Interviewer: The target is the protein component of ribonuclease P from Gammaproteobacteria, and the binder is an antibody Fv.

Target sequence: MTSYTFTRELRLLTPAQFKSVFAKPIKASSAEITLLAIPNSEQHPRIGLTVAKRFVKKAHQRNRIKRIIRDNFRLHQHELPPVDIVVLVRNGVVEMENAELHKLVEKLWRKLTRRYNG

Starting design: VH: DVKLVESGGGLVKLGGSLKLSCAASGFTFKDFRMSWVRQTPEKRLELVAVITGRGWFKYYPDTVKGRFTISRDNAQNTLYLQMSSLKSEDTALYYCAREKKDERGIFDYWGQGTTLTVSS VL: DVVMTQTPLSLPVSLGDQASISCRSSQSLVSSSGNNSLHWYLQKPGQSPKLLIYKASNRASGVPDRFSGSGSGTDFTLKISRVEAEDLGVYFCSQTLQVQVTFGGGTKLEIK

The two are predicted to dock like this:
């Protein structure tokens, strides 16, 4: 059985890991979400999620957005190249239904993967 | 019982094209990353292509990039390798290989291979 | 590219001997998770490769305990404690630190 758990290994945990992504990333974006990524030396992708209070004011919305993005990443983790990904959101995500947000994030994973391939 | 059966090999002229197939059975094909690995006449093993279960990510070494295309049909449990602009150095035994569950690049099952010979 | 170098190229043995095969990589194969991304395959005469050892020291399913793998970083060893006839063939190491999997050139284990 292929594992789809969101383990600690799939997370960016340190400021240094995040800083590395910001240096010279591959970018895939929409009006609502920007993905930044760099190749890593793991056998799997890793994700760092930030949903700033400045862009998403209500805590339950920040938690909803984080959960949807995390779940979508977890379910597609085996389709992604070995990259470290930072997810940046803007306030437009609040107005998206859960299904729309899932579709957007899936599109962005695929766009990022195409750009990784060159 | 996991089985991988390659087919479609043959003799092809320089610059020609050929499509290889690999029939998979005994496992949930769509859940596994698959690869083509070739063995040269000198018996060296070389990765040729990788594809993820749903095909989002594909990888090719520079030696074949732009000439070879890996694909899969998950409804038919079949892996493919479309080869074009064939060179003499592409002469090899081509294996279909399954990656070990959750272990990228570790090949736990291999087919018996199909031979491509590129002649002048 | 990560270059994998195996020695010896040919290893003649008598049945019952111990055998030792070396694999060296051009760079460390330790992932950030601490795993050694080094694996061993056996290709018996007329057969396809079969996974023998993965992550330096883990035996694949059905592999006898006379096979053991060791090493870390750049230097790895496969040992066979008592060679049997079914152990004859060509042994390959491989690395999976990068998406571009690369293999050693092979070591042929053969009868003296």
């Amino acid at each position: 059985m292929t594992s789809y758990t969101f383990t600690r290994e799939l997370r960016l945990l340190t400021p240094a890991q995040f800083k590395s992504v910001f240096a010279k990333p591959i970018k895939a974006s929409s009006a609502e979400i920007t993905l930044l990524a760099i190749p890593n030396s793991e056998q799997h992708p890793r994700i760092g999620l930030t949903v700033a209070k400045r862009f998403v004011k209500k805590a339950h919305q920040r938690n909803r957005i984080k959960r949807i993005i995390r779940d979508n990443f977890r379910l597609h983790q085996h389709e992604l190249p070995p990259v470290d990904i930072v997810v940046l959101v803007r306030n437009g995500v609040v107005e998206m239904e859960n299904a729309e947000l899932h579709k957007l994030v899936e599109k962005l994973w695929r766009k990022l993967t195409r750009r990784y391939n060159g | 019982d996991v089985k991988l059966v390659e087919s479609g090999g043959g003799l092809v002229k320089l610059g020609g094209s050929l499509k290889l197939s690999c029939a998979a059975s005994g496992f949930t094909f769509k859940d596994f990353r698959m690869s083509w690995v070739r063995q040269t006449p000198e018996k060296r093993l070389e990765l040729v292509a990788v594809i993820t279960g749903r095909g989002w990510f594909k990888y090719y070494p520079d030696t074949v990039k732009g000439r070879f295309t890996i694909s899969r049909d998950n409804a038919q449990n079949t892996l493919y390798l479309q080869m074009s602009s064939l060179k003499s150095e592409d002469t090899a035994l081509y294996y279909c290989a399954r990656e070990k569950k959750d272990e990228r690049g570790i090949f736990d099952y291999w087919g018996q291979g199909t031979t491509l010979t590129v002649s002048s | 590219d990560v270059v994998m170098t195996q020695t010896p190229l040919s290893l003649p043995v008598s049945l019952g001997d111990q055998a030792s095969i070396s694999c060296r990589s051009s760079q460390s194969l330790v992932s950030s998770s601490g795993n050694n991304s080094l694996h061993w395959y056996l290709q018996k005469p007329g057969q396809s490769p079969k996974l023998l050892i993965y992550k330096a020291s883990n035996r694949a399913s059905g592999v006898p305990d006379r096979f053991s793998g060791s090493g870390s970083g750049t230097d790895f060893t496969l040992k066979i404690s008592r060679v049997e006839a079914e152990d004859l063939g060509v042994y390959f190491c491989s690395q999976t630190l990068q998406v571009q999997v690369t293999f050693g050139g092979g070591t042929k284990l053969e009868i003296k």

Where do they meet?

Designer: The site spans the target's N-terminus, its loop around Q43, the stretch from L75 to P82 and its C-terminal helix. All structures and outcomes here are computed, not measured. Antibody residues carry HC or LC for heavy or light chain, numbered sequentially along each; unprefixed residues are the target's.

Interviewer: HC R33, in CDR-H1, only grazes H78. Is HC R33F deleterious to binding?

Designer: No, it is predicted to be advantageous, and it becomes the running best. The phenylalanine rests against H78. A nonpolar side chain probably suits this spot better than arginine, whose charge is costly to shield from water.

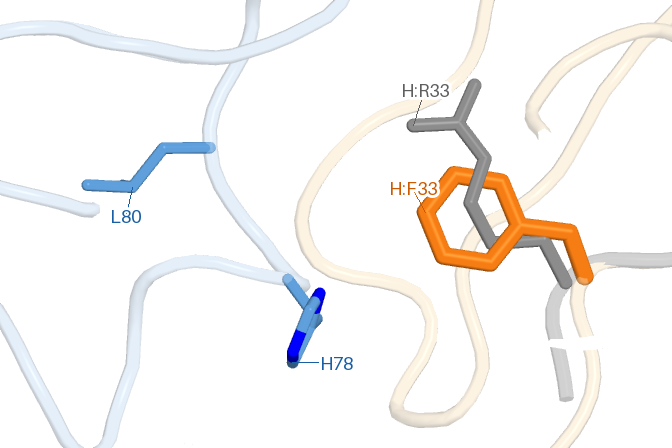
HC R33F beside target H78 and L80, with the old side chain gray, the new one orange and target residues blue. Here and below, any dashes link polar atoms that lie close in one sampled model; the text counts only contacts that most of the models share.

Interviewer: HC G53, in CDR-H2, hydrogen-bonds to E79 through its backbone. Suppose HC G53L is introduced. What happens?

Designer: Predicted binding improves, so it is kept. The backbone bond survives, and both the leucine and HC T52 now lie against H78, though HC W56 loses contact with L80. The added side chain seems to fill space that glycine leaves empty.

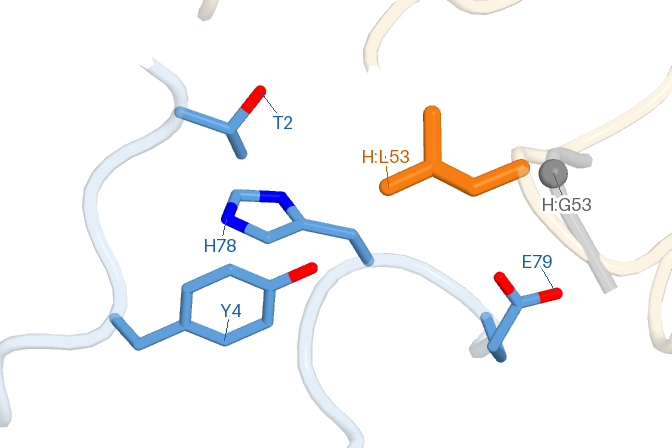
HC G53L with target T2, Y4, H78 and E79.

Interviewer: HC F57, in the same loop, sits against P81, P82, T113, Y116 and N117. Gain, loss or no change from HC F57V?

Designer: A large predicted loss, so phenylalanine stays. Valine touches only L80 and P81, apparently too short to reach the C-terminal helix. Hydrogen bonds come and go elsewhere, and HC W56 parts from W109.

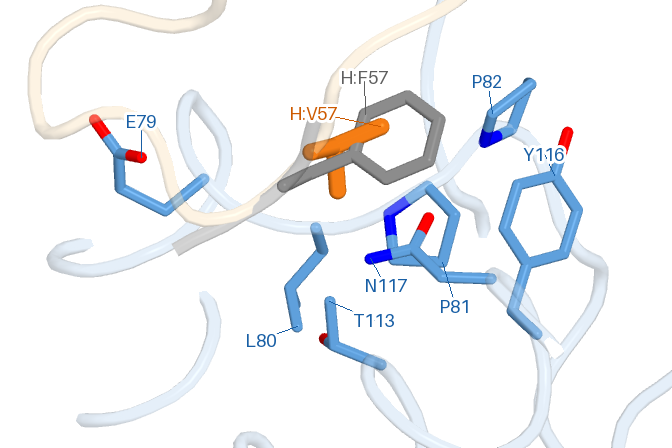
HC F57V among target L80, P81, P82, T113, Y116 and N117.

Interviewer: Its neighbour HC W56 contacts H76, E79, E106, W109 and R110, with a backbone hydrogen bond to E79. Is HC W56R harmful?

Designer: Yes, severely so in the prediction, and it is dropped. The variant cannot be placed reliably on the target, so there are no new contacts to interpret. Perhaps arginine, despite the nearby glutamates, cannot replace a broad ring lying across two helices.

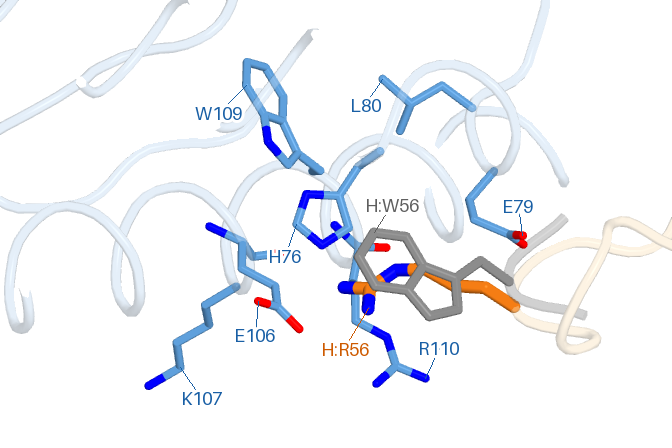
HC W56R, laid onto the earlier design's pose, with target H76, E79, E106, W109 and R110.

Interviewer: In CDR-L1, LC S32 hydrogen-bonds to E42 through both backbone and side chain. What would LC S32Y do?

Designer: Predicted binding changes little, and serine remains. Tyrosine keeps the backbone bond and spreads over N40, S41, E42 and R46, but gives up the side-chain bond. The extra packing may merely offset that loss.

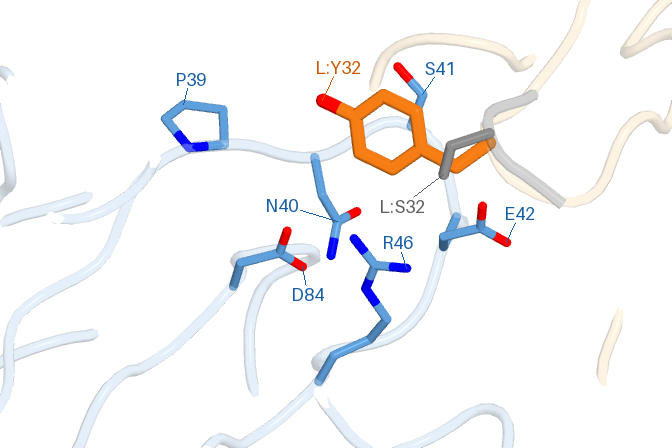
LC S32Y near target N40, S41, E42 and R46.

Interviewer: The backbone of HC D31, in CDR-H1, hydrogen-bonds to T2. Gain, loss or no change from HC D31E?

Designer: No real change is predicted, so the running best stands. Glutamate makes the same bond, which presumably depends little on side-chain length.

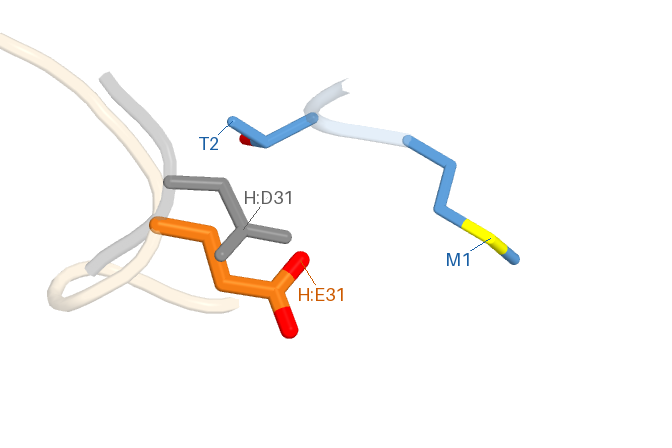
HC D31E beside target M1 and T2.

Interviewer: Back to HC F57, which spans P81, P82 and the C-terminal helix. Is HC F57L deleterious?

Designer: Yes, predicted binding is far worse, and it is set aside. Leucine retains P81 and T113 but misses P82, Y116 and N117. HC K65 also loses its hydrogen bond to the backbone of N117, and HC R104 those to Q43 and Q77. Hydrophobicity alone seems insufficient without the ring's reach and flat shape.

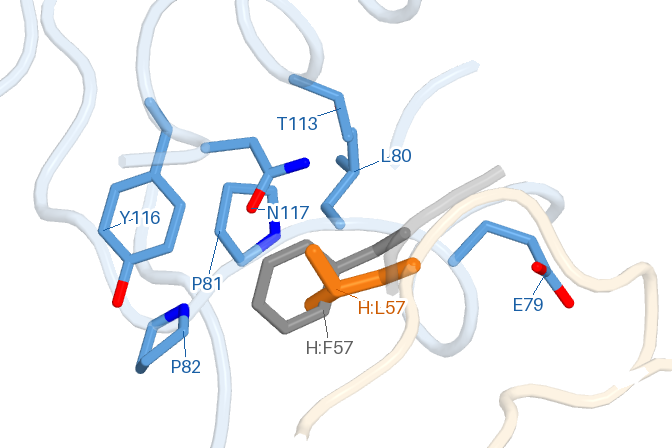
HC F57L with target P81, P82, T113, Y116 and N117.

Interviewer: HC F33 currently leans on H78. Suppose HC F33L is introduced?

Designer: Little change is expected, and phenylalanine is retained. Leucine hardly reaches H78 yet does about as well, suggesting that the earlier gain owes more to replacing arginine with something nonpolar than to aromatic contact.

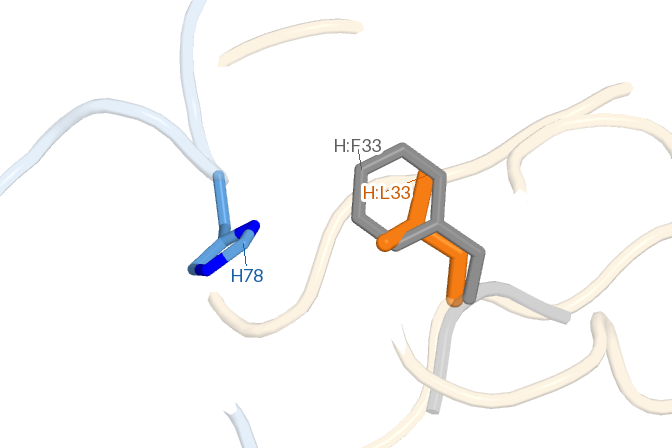
HC F33L next to target H78.

Interviewer: HC E99, in CDR-H3, has no stable target contact, while LC V99, in CDR-L3, brushes P82 and Y116. Gain, loss or no change from HC E99H/LC V99P?

Designer: A predicted gain, and both join the running best. The histidine makes no lasting contact either, but the proline settles against P82. HC F57 adds L80, while HC D102 touches T2 and hydrogen-bonds to the backbone of S3. Proline may stiffen its loop, or removing a charge may help CDR-H3 settle; neither substitution can be credited alone.

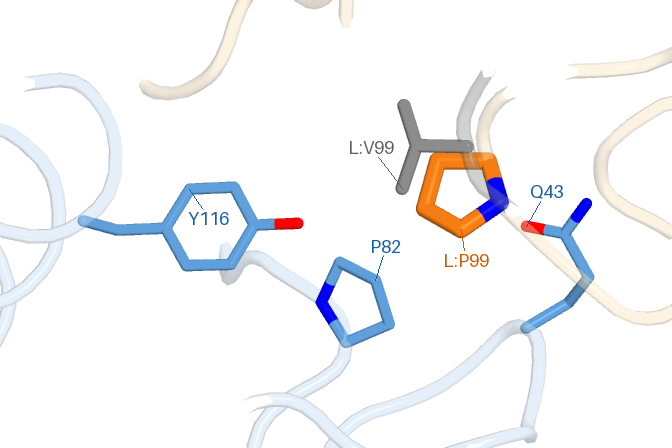
LC V99P with target Q43, P82 and Y116.

Interviewer: HC R54, in CDR-H2, lies against E79 and bonds to it through its own backbone. LC S31, in CDR-L1, skims E42. Does HC R54K/LC S31N hurt binding?

Designer: No, it is predicted to be neutral, and neither is adopted. Lysine preserves the positive charge and the E79 contacts, while asparagine only skims S41 and E42, which may explain why little changes. HC F57 loses L80 without evident cost.

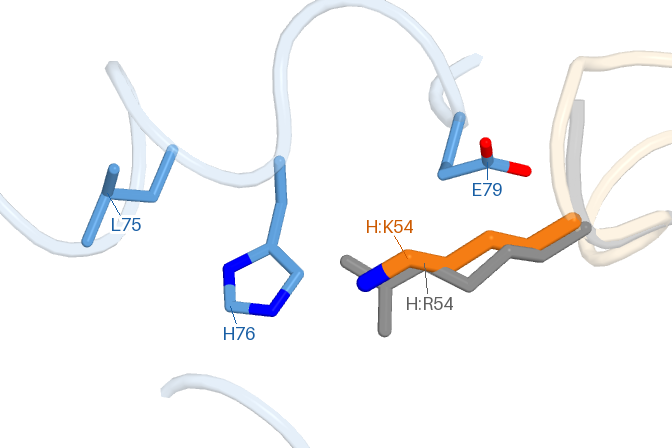
HC R54K near target L75, H76 and E79.

Interviewer: In the running best, HC F57 covers L80, P81, P82, T113, Y116 and N117. What would happen with HC F57N?

Designer: Predicted binding weakens sharply, so the ring stays. Asparagine touches T113 and hydrogen-bonds to N117 but abandons the rest. HC T52 loses H78, and HC D102 loses its T2 contact and S3 bond, although LC S33 gains bonds to E42. The new polar contacts apparently cannot repay the lost packing.

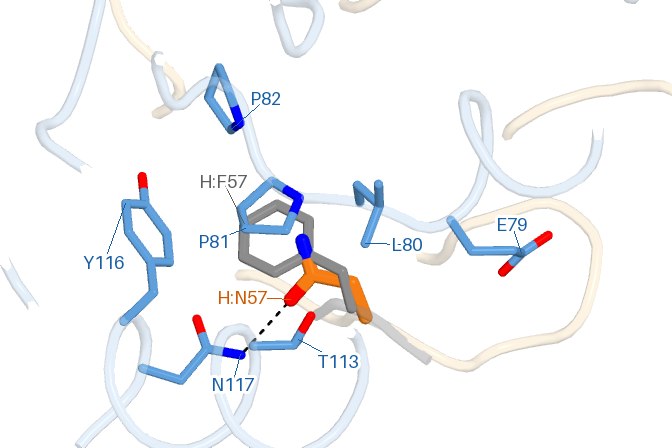
HC F57N among target L80, P81, P82, T113, Y116 and N117.

Interviewer: HC R54 still holds E79, and LC T96, in CDR-L3, makes a backbone hydrogen bond to Q43. Gain, loss or no change from HC R54K/LC T96S?

Designer: Essentially no change in the prediction, and the pair is left out. Both positions keep their contacts, probably because the substitutions are conservative and the hydrogen bonds use the antibody's backbone.

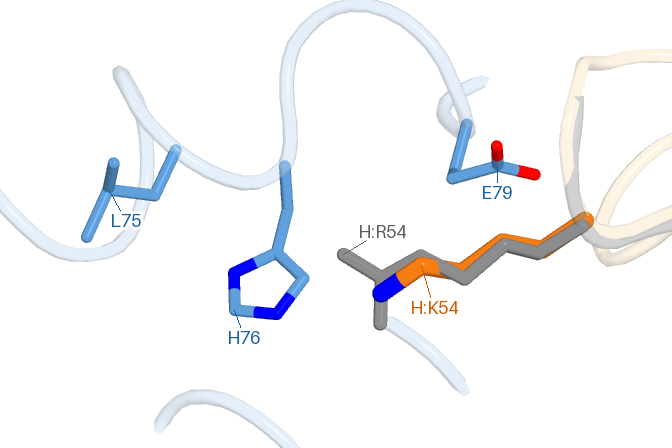
HC R54K alongside target L75, H76 and E79.

Interviewer: LC N35, in CDR-L1, has no consistent target partner, and LC T96 has that bond to Q43. Is LC N35I/LC T96S deleterious?

Designer: No, its computed effect is neutral, leaving the running best unchanged. Isoleucine finds no partner either, and serine keeps the Q43 bond. Neither side chain appears to contribute much.

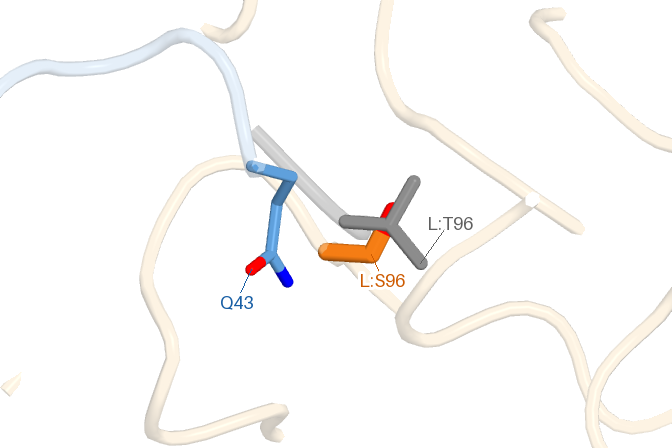
LC T96S beside target Q43.

Interviewer: HC G55, in CDR-H2, offers E79 a backbone hydrogen bond. Suppose HC G55S is made?

Designer: Predicted binding stays about the same, and glycine remains. Serine loses that bond and makes only glancing contact with E79. Possibly the neighbouring residues hold the glutamate well enough without it.

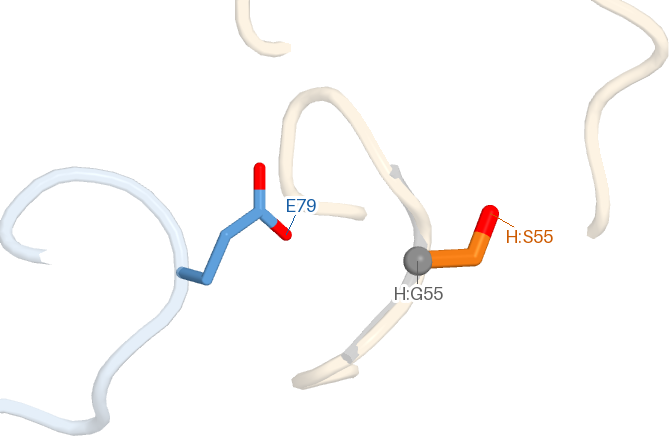
HC G55S next to target E79.

Interviewer: Which design comes out best overall?

Designer: The one carrying HC R33F/HC G53L/HC E99H/LC V99P. It is predicted to bind far better than the start, with a confidently modelled interface.

Final design: VH: DVKLVESGGGLVKLGGSLKLSCAASGFTFKDFFMSWVRQTPEKRLELVAVITLRGWFKYYPDTVKGRFTISRDNAQNTLYLQMSSLKSEDTALYYCARHKKDERGIFDYWGQGTTLTVSS VL: DVVMTQTPLSLPVSLGDQASISCRSSQSLVSSSGNNSLHWYLQKPGQSPKLLIYKASNRASGVPDRFSGSGSGTDFTLKISRVEAEDLGVYFCSQTLQPQVTFGGGTKLEIK

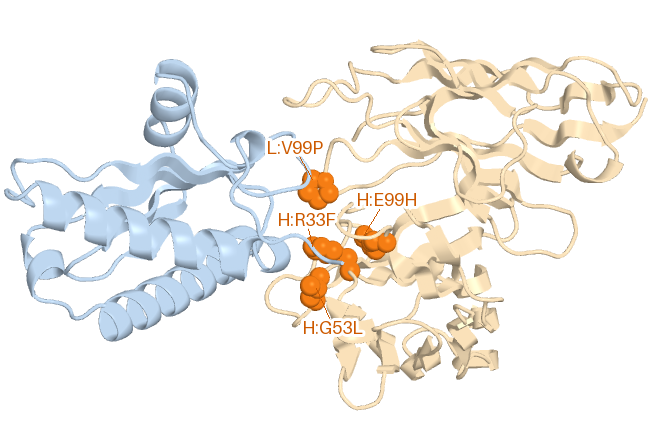
The whole final complex, with the target pale blue, the binder pale orange and side chains that differ from the start as orange spheres.

Interviewer: What does this target want from a binder?

Designer: Above all, the predictions favor large aromatic side chains in CDR-H2: HC W56 reaching from H76 to R110, and HC F57 bridging P81 and P82 to the C-terminal helix. Beside H78 they favor nonpolar residues, phenylalanine or leucine at HC 33 and leucine at HC 53. Histidine at HC 99 and proline at LC 99 are favored as a pair.

Hydrogen bonds surround this core. HC T52 and the CDR-H2 backbone hold E79, HC D102 and HC R104 engage the target's backbone, and the light chain meets E42 and Q43. Conservative substitutions at HC 31, HC 54 and LC 96 look tolerated but bring no predicted gain. Avoid arginine at HC 33 or HC 56, and smaller side chains at HC 57, whether hydrophobic or polar.